Practice problems on a nanobody against a RelE/ParE family toxin

The target is a type II toxin-antitoxin system RelE/ParE family toxin from Methanoregulaceae.
Target sequence: MPWTLIYSPRAFHQIRDLPEATRKRVLEKLEGLADKPLLHLRKLKDSPLYSFRTGDYRVLCALSTKKLIICVVKIGHRKNVYKDI
Starting nanobody, numbered sequentially along the chain: EVQLLESGGGLVQAGDSLRLSCAASGRTDLIAVMGWFRQAPGKEREFVAAIGWGLGRTYYADSVKGRFTISRDNAKNTVYLQMNSLKPEDTAIYYCAAIDLSRPQRPGSEEFYAYWGQGTQVTVSS

Modelled complex:
């Protein structure tokens, strides 16, 4: 059963601001997570969040295994994305 | 600000084929899912088919599996619904709809579609 993908308001604004090629690549990778997100996500140290990377960008997600929800929480450049999490 | 324009509806006989088109304009870069719903007279609107805008994953209602095919042309921001082996029960107004990234991406859940076309009538006579 596929997982439901949602974006936090913060992540929605961040994805709008990505360069077009990067936005397309991020969206494709996110769509590809729907069946088995844990195969492609890495759990962050000292945080309930998970991440994947594409180029210099990182995508942070929260997972609800009970509800089968992938919530994109934050998207940003690797230098900045881990701040305030 | 996504606008959707359906075309291709009409009157056909049972067993015939028909192809619907839906052209999207505006902020199409924020679309996550494009879908088709239909509403027959006196019935609630129901999910027909949807396609993911990224990888093109497709979703179908059980009543149309094997007969209808959803596809897309990203260069034209257009989604197609190829309807084969049409039955009188397929008679309805067909609506194109879209989920943008601000909404949960559940293709079969009407409540999450933010943008709707005006609909195109499909009538299938016996």
């Amino acid at each position: 059963m596929p997982w439901t993908l949602i974006y936090s308001p913060r992540a929605f604004h961040q994805i709008r601001d990505l360069p077009e090629a990067t936005r397309k690549r991020v969206l494709e990778k996110l769509e590809g997570l729907a069946d088995k997100p844990l195969l492609h996500l890495r759990k962050l140290k000292d945080s309930p969040l998970y991440s994947f990377r594409t180029g210099d960008y990182r995508v942070l997600c929260a997972l609800s295994t009970k509800k089968l929800i992938i919530c994109v929480v934050k998207i940003g450049h690797r230098k900045n994305v881990y701040k305030d999490i | 600000e996504v606008q959707l324009l359906e075309s291709g509806g009409g009157l056909v006989q049972a067993g015939d084929s028909l192809r619907l088109s839906c052209a999207a304009s505006g902020r199409t870069d924020l679309i996550a899912v494009m879908g088709w719903f239909r509403q027959a007279p006196g019935k609630e609107r129901e999910f027909v088919a949807a396609i993911g805008w990224g990888l093109g994953r497709t979703y179908y209602a059980d009543s149309v599996k094997g007969r209808f095919t959803i596809s897309r042309d990203n260069a034209k921001n257009t989604v197609y619904l190829q309807m084969n082996s049409l039955k009188p029960e397929d008679t309805a107004i067909y609506y194109c709809a879209a989920i943008d990234l601000s909404r949960p991406q559940r293709p079969g859940s009407e409540e999450f579609y933010a943008y709707w076309g005006q609909g195109t009538q499909v009538t299938v006579s016996s």
Structures and outcomes alike are computed: each effect is read from a structure prediction model's view of the interface, and no experiment has confirmed any of them.

Problem: Is the R57A mutant, with its swap in CDR2, predicted to bind the target more strongly than the starting design?
Solution: No, it appears comparable, so the starting design remains the running best. R57 makes a salt bridge with the target's D35 and a backbone hydrogen bond to the target's E31. A57 loses both and only brushes E31. Presumably the salt bridge adds little here, perhaps because it sits at the edge of the contact.

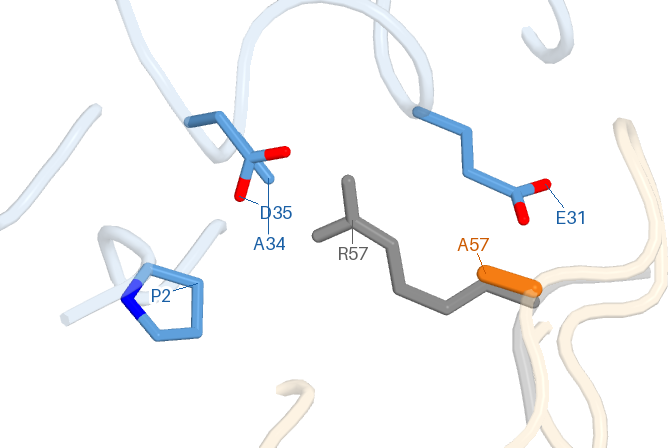
Close-up of R57A with the target's P2, E31, A34 and D35; the old side chain is gray, the new one orange and the target's residues blue. Throughout, dashed lines are the polar contacts of just the one model drawn; the text follows the consensus of the predictions, so the two can differ.

Problem: Should I prioritize R57Y/R103D, one swap in CDR2 and one in CDR3, when choosing which binders to make?
Solution: No, deprioritize it; predicted binding falls by a large margin, and the running best stays. R57 has the contacts just described, while R103 lightly touches the target's L5. The mutant has no reliably predicted pose, so its new contacts cannot be read. The two swaps came together, and nothing here says which one does the harm.

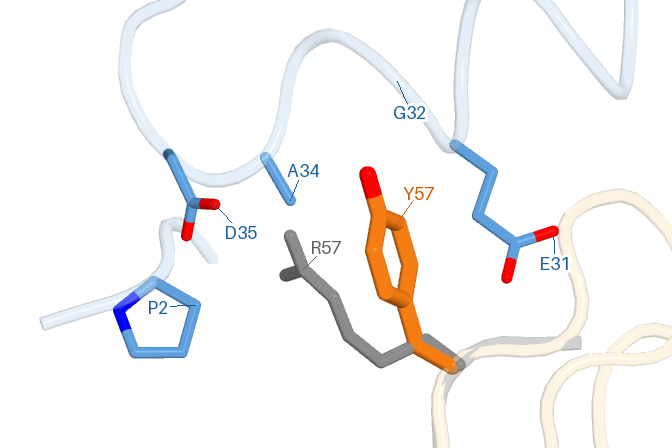
Close-up of R57Y, laid onto the earlier design's pose, with the target's P2, E31, G32, A34 and D35.

Problem: I'd be much obliged if you could tell me whether D29S/P104L, which changes CDR1 and CDR3, improves the affinity of this binder for the target.
Solution: No, predicted affinity drops sharply, and the running best is kept. D29 forms a salt bridge with the target's R23, which an uncharged serine cannot replace. P104 packs against the target's I6. The mutant's pose is too uncertain to show what becomes of either contact, and the pair alone cannot divide the blame.

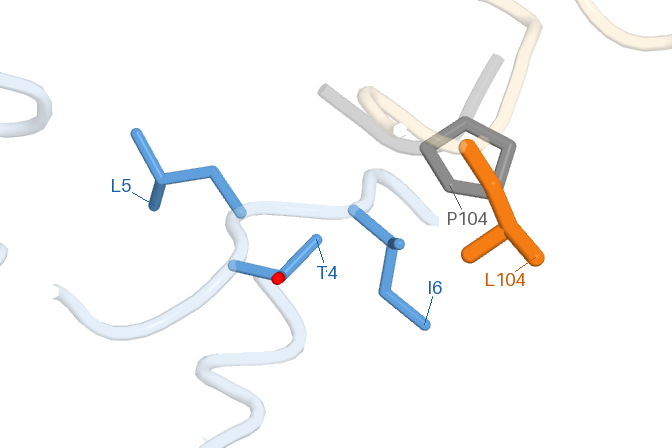
Close-up of P104L with the target's T4, L5 and I6.

Problem: Predict the outcome of G52Y, a swap in CDR2, on complex formation with the target.
Solution: Complex formation is predicted to be favoured, by a clear margin, and G52Y is carried forward as the new running best. G52 has no side chain and scarcely meets the target's E31. Y52 packs against E31. A likely reason is that a large aromatic side chain covers target surface that glycine leaves bare.

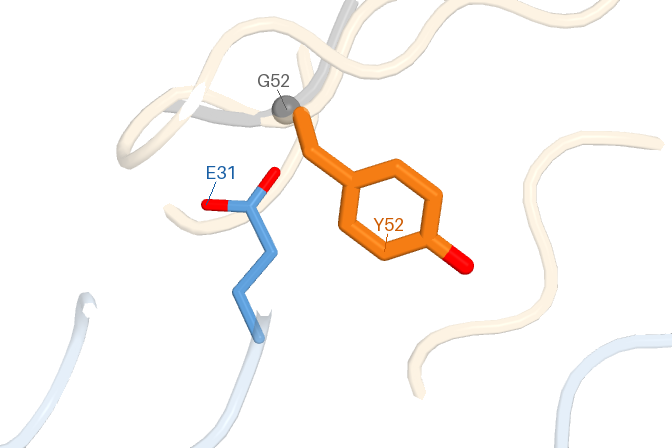
Close-up of G52Y with the target's E31.

Problem: Would you please tell me where the G56R mutant, another CDR2 swap, stands relative to the running best in terms of binding the target?
Solution: Far behind it, by prediction, so the running best is unchanged. G56 gives a backbone hydrogen bond to the target's E31. R56 loses that bond and merely grazes E31, even though arginine's positive charge ought to suit a glutamate. The likely problem is bulk: a long side chain may not fit where glycine sits close to the target.

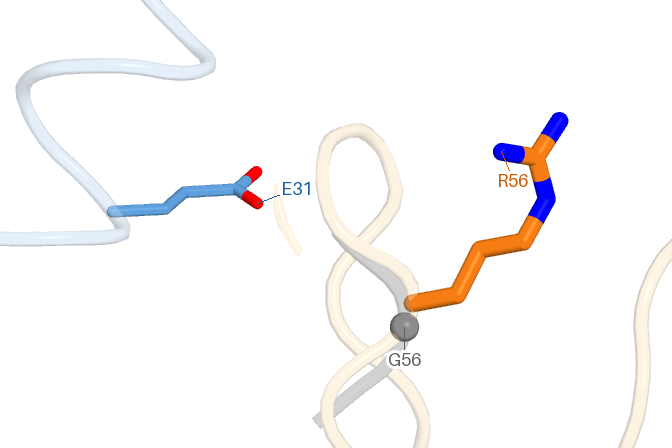
Close-up of G56R with the target's E31.

Problem: Is the P104L mutant, now with this CDR3 swap alone, predicted to bind the target more strongly?
Solution: No, it appears to bind much more weakly, and the running best stands. P104 packs against the target's I6; L104 keeps that contact and adds the target's T4. More greasy contact does not help, so what is lost may be proline's rigidity, which can hold a loop in shape. This also shows that P104L is harmful without D29S beside it, though the cost of D29S itself remains unknown.

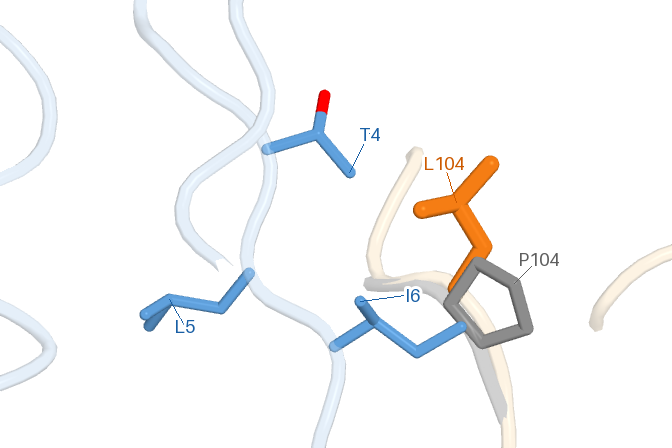
Close-up of P104L with the target's T4, L5 and I6.

Problem: Should I prioritize P104V, a different swap at the same CDR3 position, when choosing which binders to make?
Solution: No, deprioritize it; predicted binding falls steeply, and the running best is retained. V104 still packs against the target's I6, but the neighbouring R106 no longer packs against the target's T4. Valine is greasy and close to proline in size, yet lacks its ring. That again suggests the loop needs proline's stiffness more than just any hydrophobic side chain.

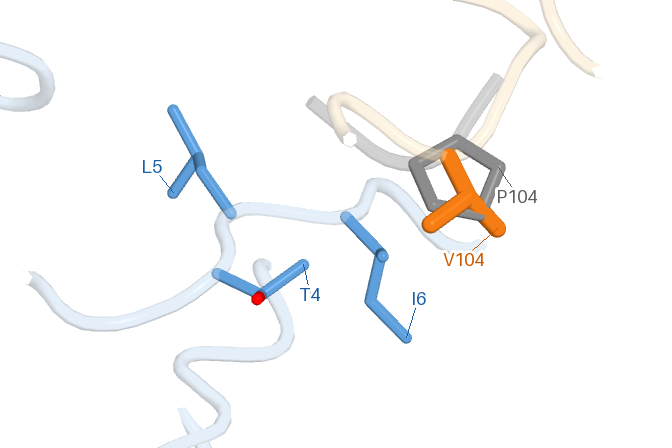
Close-up of P104V with the target's T4, L5 and I6.

Problem: I'd be much obliged if you could tell me whether R57F/S102E, with swaps in CDR2 and CDR3, improves the affinity of this binder for the target.
Solution: No, predicted affinity drops clearly, and the running best is kept. F57 gives up the salt bridge with the target's D35 and only skims the target's E31 and G32. E102 still packs against the target's F12, as S102 does, but nearby L101 loses the target's I15. A charged side chain suits a greasy phenylalanine poorly, which may contribute, but the two effects cannot be separated.

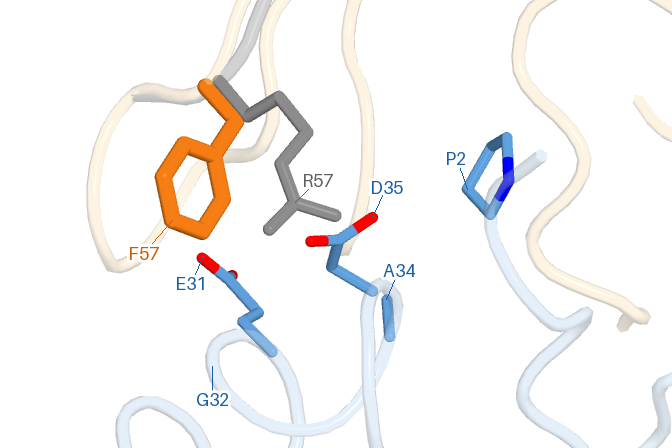
Close-up of R57F with the target's P2, E31, G32, A34 and D35.

Problem: Predict the outcome of G54A, a swap in CDR2, on complex formation with the target.
Solution: Complex formation is predicted to be favoured, again clearly, and G54A joins G52Y in the running best. G54 offers a backbone hydrogen bond to the target's E31. A54 keeps it and also packs against the target's L27, E28 and E31. The gain probably comes from a methyl group small enough to fit and fill a little space.

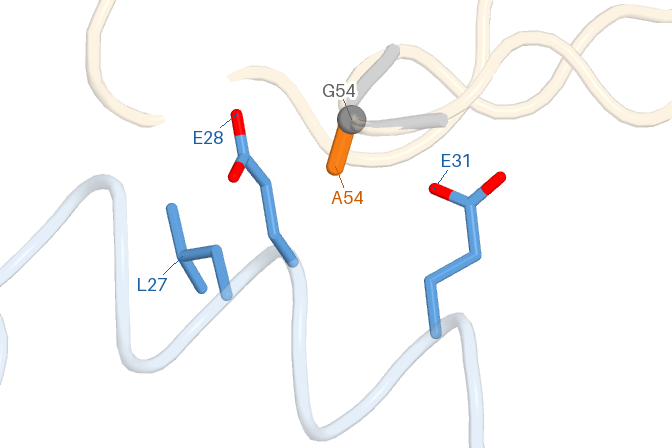
Close-up of G54A with the target's L27, E28 and E31.

Problem: Would you please tell me where the L101V mutant, changed in CDR3, stands relative to the running best in terms of binding the target?
Solution: Behind it, by prediction, and the running best stays. L101 reaches a greasy patch formed by the target's Y7, F12, I15 and L27. V101 holds on to Y7 and F12 but loses I15 and L27. Valine is shorter than leucine, so it likely leaves part of the patch unfilled.

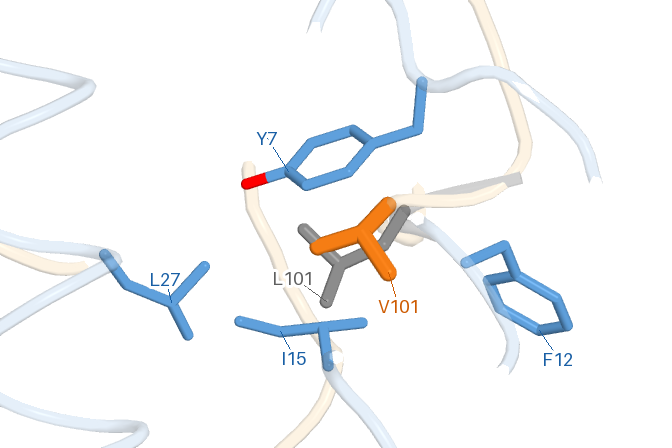
Close-up of L101V with the target's Y7, F12, I15 and L27.

Problem: Is the G56S mutant, which puts a small side chain at this CDR2 position, predicted to bind the target more strongly?
Solution: No, it appears to bind more weakly, so the running best is unchanged. S56 loses the backbone hydrogen bond to the target's E31 and barely meets that residue, and R57's backbone bond to E31 goes too. Even a small side chain seems unwelcome here, although the predicted loss is milder than with arginine.

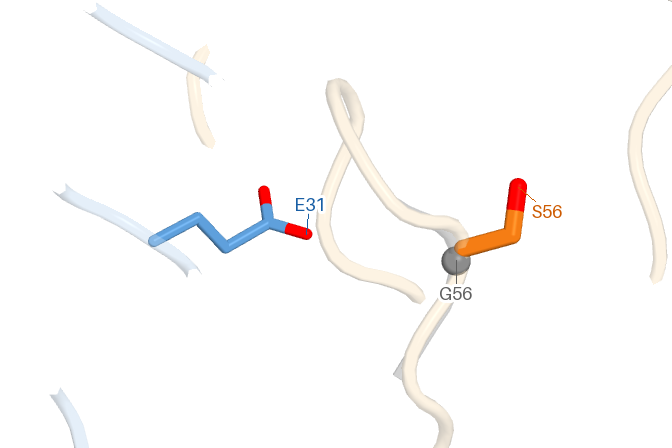
Close-up of G56S with the target's E31.

Problem: Should I prioritize R27E, a charge reversal in CDR1, when choosing which binders to make?
Solution: No particular reason; predicted binding is essentially unchanged, and the running best stays. R27 sits near the target's R16 and R23, where like charges should repel. E27 removes that clash, but touches R16 only faintly. The contact is probably too slight for the better charge match to matter.

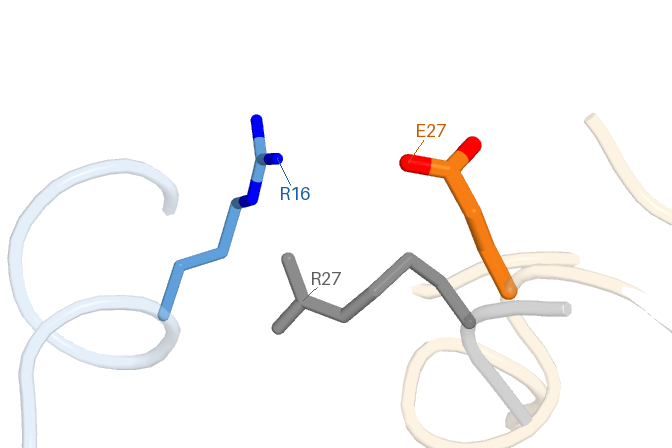
Close-up of R27E with the target's R16.

Problem: I'd be much obliged if you could tell me whether L101Y, in CDR3, improves the affinity of this binder for the target.
Solution: No, predicted affinity drops heavily, and the running best is kept. Y101 retains the target's Y7, F12 and L27 but loses I15. Elsewhere, D29's salt bridge with the target's R23 and two CDR2 contacts with the target's E31 disappear. Tyrosine is bulkier than leucine and carries a polar hydroxyl, so it probably suits this greasy patch badly.

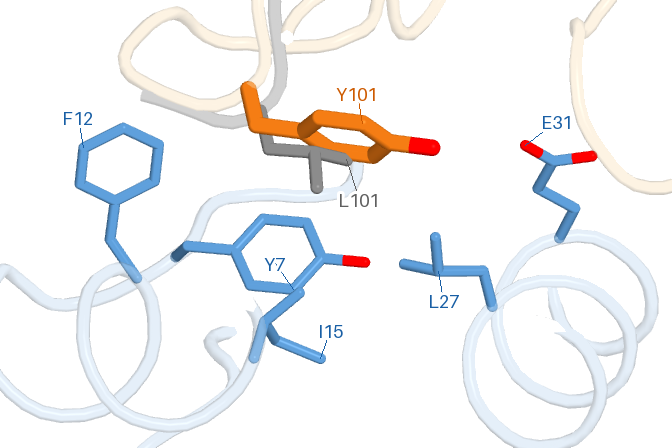
Close-up of L101Y with the target's Y7, F12, I15, L27 and E31.

Problem: Predict the outcome of L55Q, a swap in CDR2, on complex formation with the target.
Solution: It is predicted to leave complex formation about as it was, and the running best stays. L55 packs against the target's E28 and E31 and has a backbone hydrogen bond to E31. Q55 keeps all of this and adds the target's G32, while contacts from D29, A54 and G56 drop out. The polar side chain is apparently tolerated beside these charged residues.

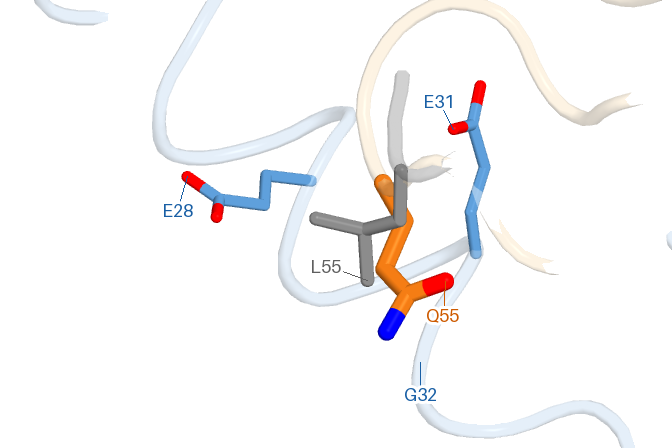
Close-up of L55Q with the target's E28, E31 and G32.

Problem: Would you please tell me where the L101Y/P104Y mutant, with two CDR3 swaps, stands relative to the running best in terms of binding the target?
Solution: Far behind it, by prediction, and the running best remains. Y101 again loses the target's I15. Y104 keeps the target's I6 and gains T4 and I69, yet the extra contact brings no rescue. L101Y is already very costly alone, so the share due to P104Y cannot be told, though the result fits a need for proline.

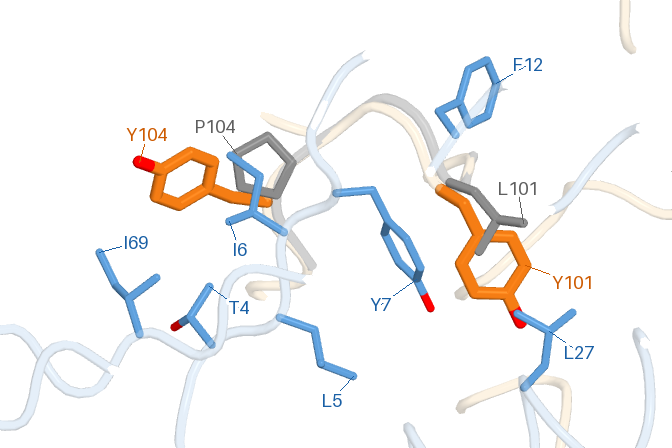
Close-up of L101Y and P104Y with the target's T4, L5, I6, Y7, F12, L27 and I69.

Problem: Is the L55G mutant, which strips the side chain from this CDR2 position, predicted to bind the target more strongly?
Solution: No, it appears comparable, and the running best stays. G55 loses the packing against the target's E28 and E31 but keeps the backbone hydrogen bond to E31. Since glutamine is tolerated here too, the leucine side chain seems to contribute little; the backbone bond, kept in both mutants, may matter more.

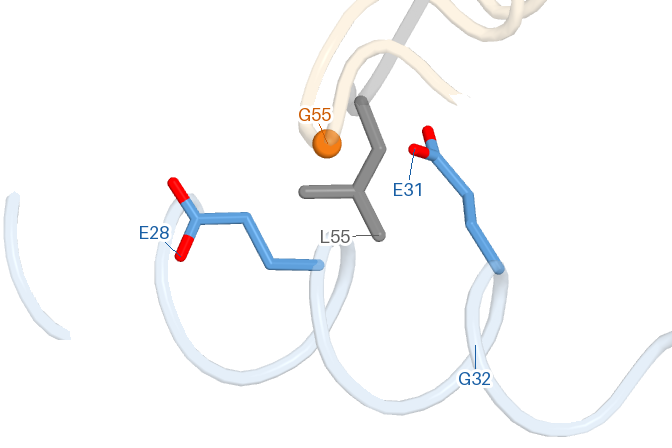
Close-up of L55G with the target's E28, E31 and G32.

Problem: Should I prioritize Q105T/A114L, two CDR3 swaps, when choosing which binders to make?
Solution: Yes, prioritize it; predicted binding rises clearly, and both swaps are carried into the running best. T105 keeps Q105's backbone pairing with the target's L5 and its packing there, and its side chain adds a hydrogen bond to L5's backbone. Position 114 has no steady target contact before or after. The new bond is a plausible source of the gain, but the swaps were not tested apart.

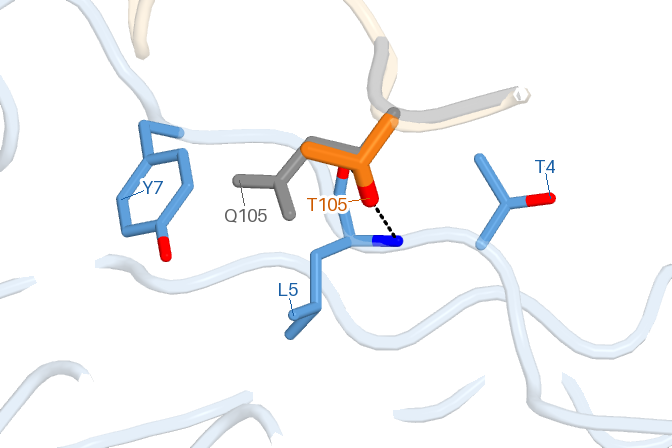
Close-up of Q105T with the target's T4, L5 and Y7.

The overall best is therefore the last mutant, carrying G52Y, G54A, Q105T and A114L, and it is predicted to be far better than the starting design.
Final nanobody: EVQLLESGGGLVQAGDSLRLSCAASGRTDLIAVMGWFRQAPGKEREFVAAIYWALGRTYYADSVKGRFTISRDNAKNTVYLQMNSLKPEDTAIYYCAAIDLSRPTRPGSEEFYLYWGQGTQVTVSS

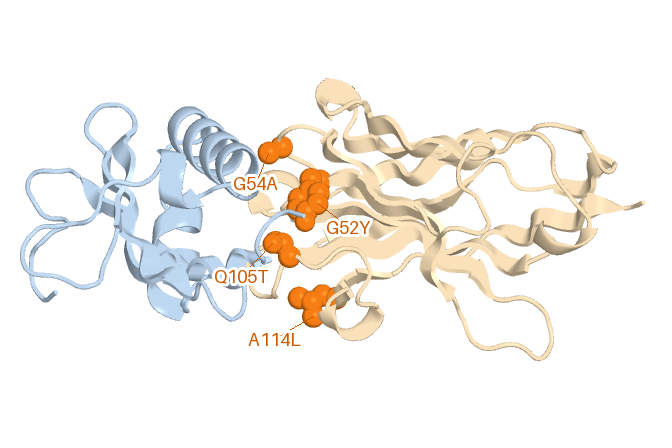
The whole final complex, with the target pale blue, the binder pale orange and the side chains that differ from the start shown as orange spheres.

What does this target want from a binder? In CDR3, the predictions favor leucine at 101, a greasy side chain that fills the patch of Y7, F12, I15 and L27; valine falls short and tyrosine fares worse. They favor proline at 104, since leucine and valine both fail despite touching I6. Threonine at 105 looks promising beside L5, with the doubt that A114L came along with it. In CDR2, the predictions favor a broad aromatic at 52 and a small alanine at 54, both against E31, and bare glycine at 56. Positions 55 and 57 are more forgiving: glycine or glutamine is tolerated at 55, and alanine at 57. In CDR1, reversing the charge at 27 changes little, while D29 is best kept for its salt bridge with R23, though its worth was never isolated. Avoid side chains at 56, replacements for P104, and polar or undersized ones at 101.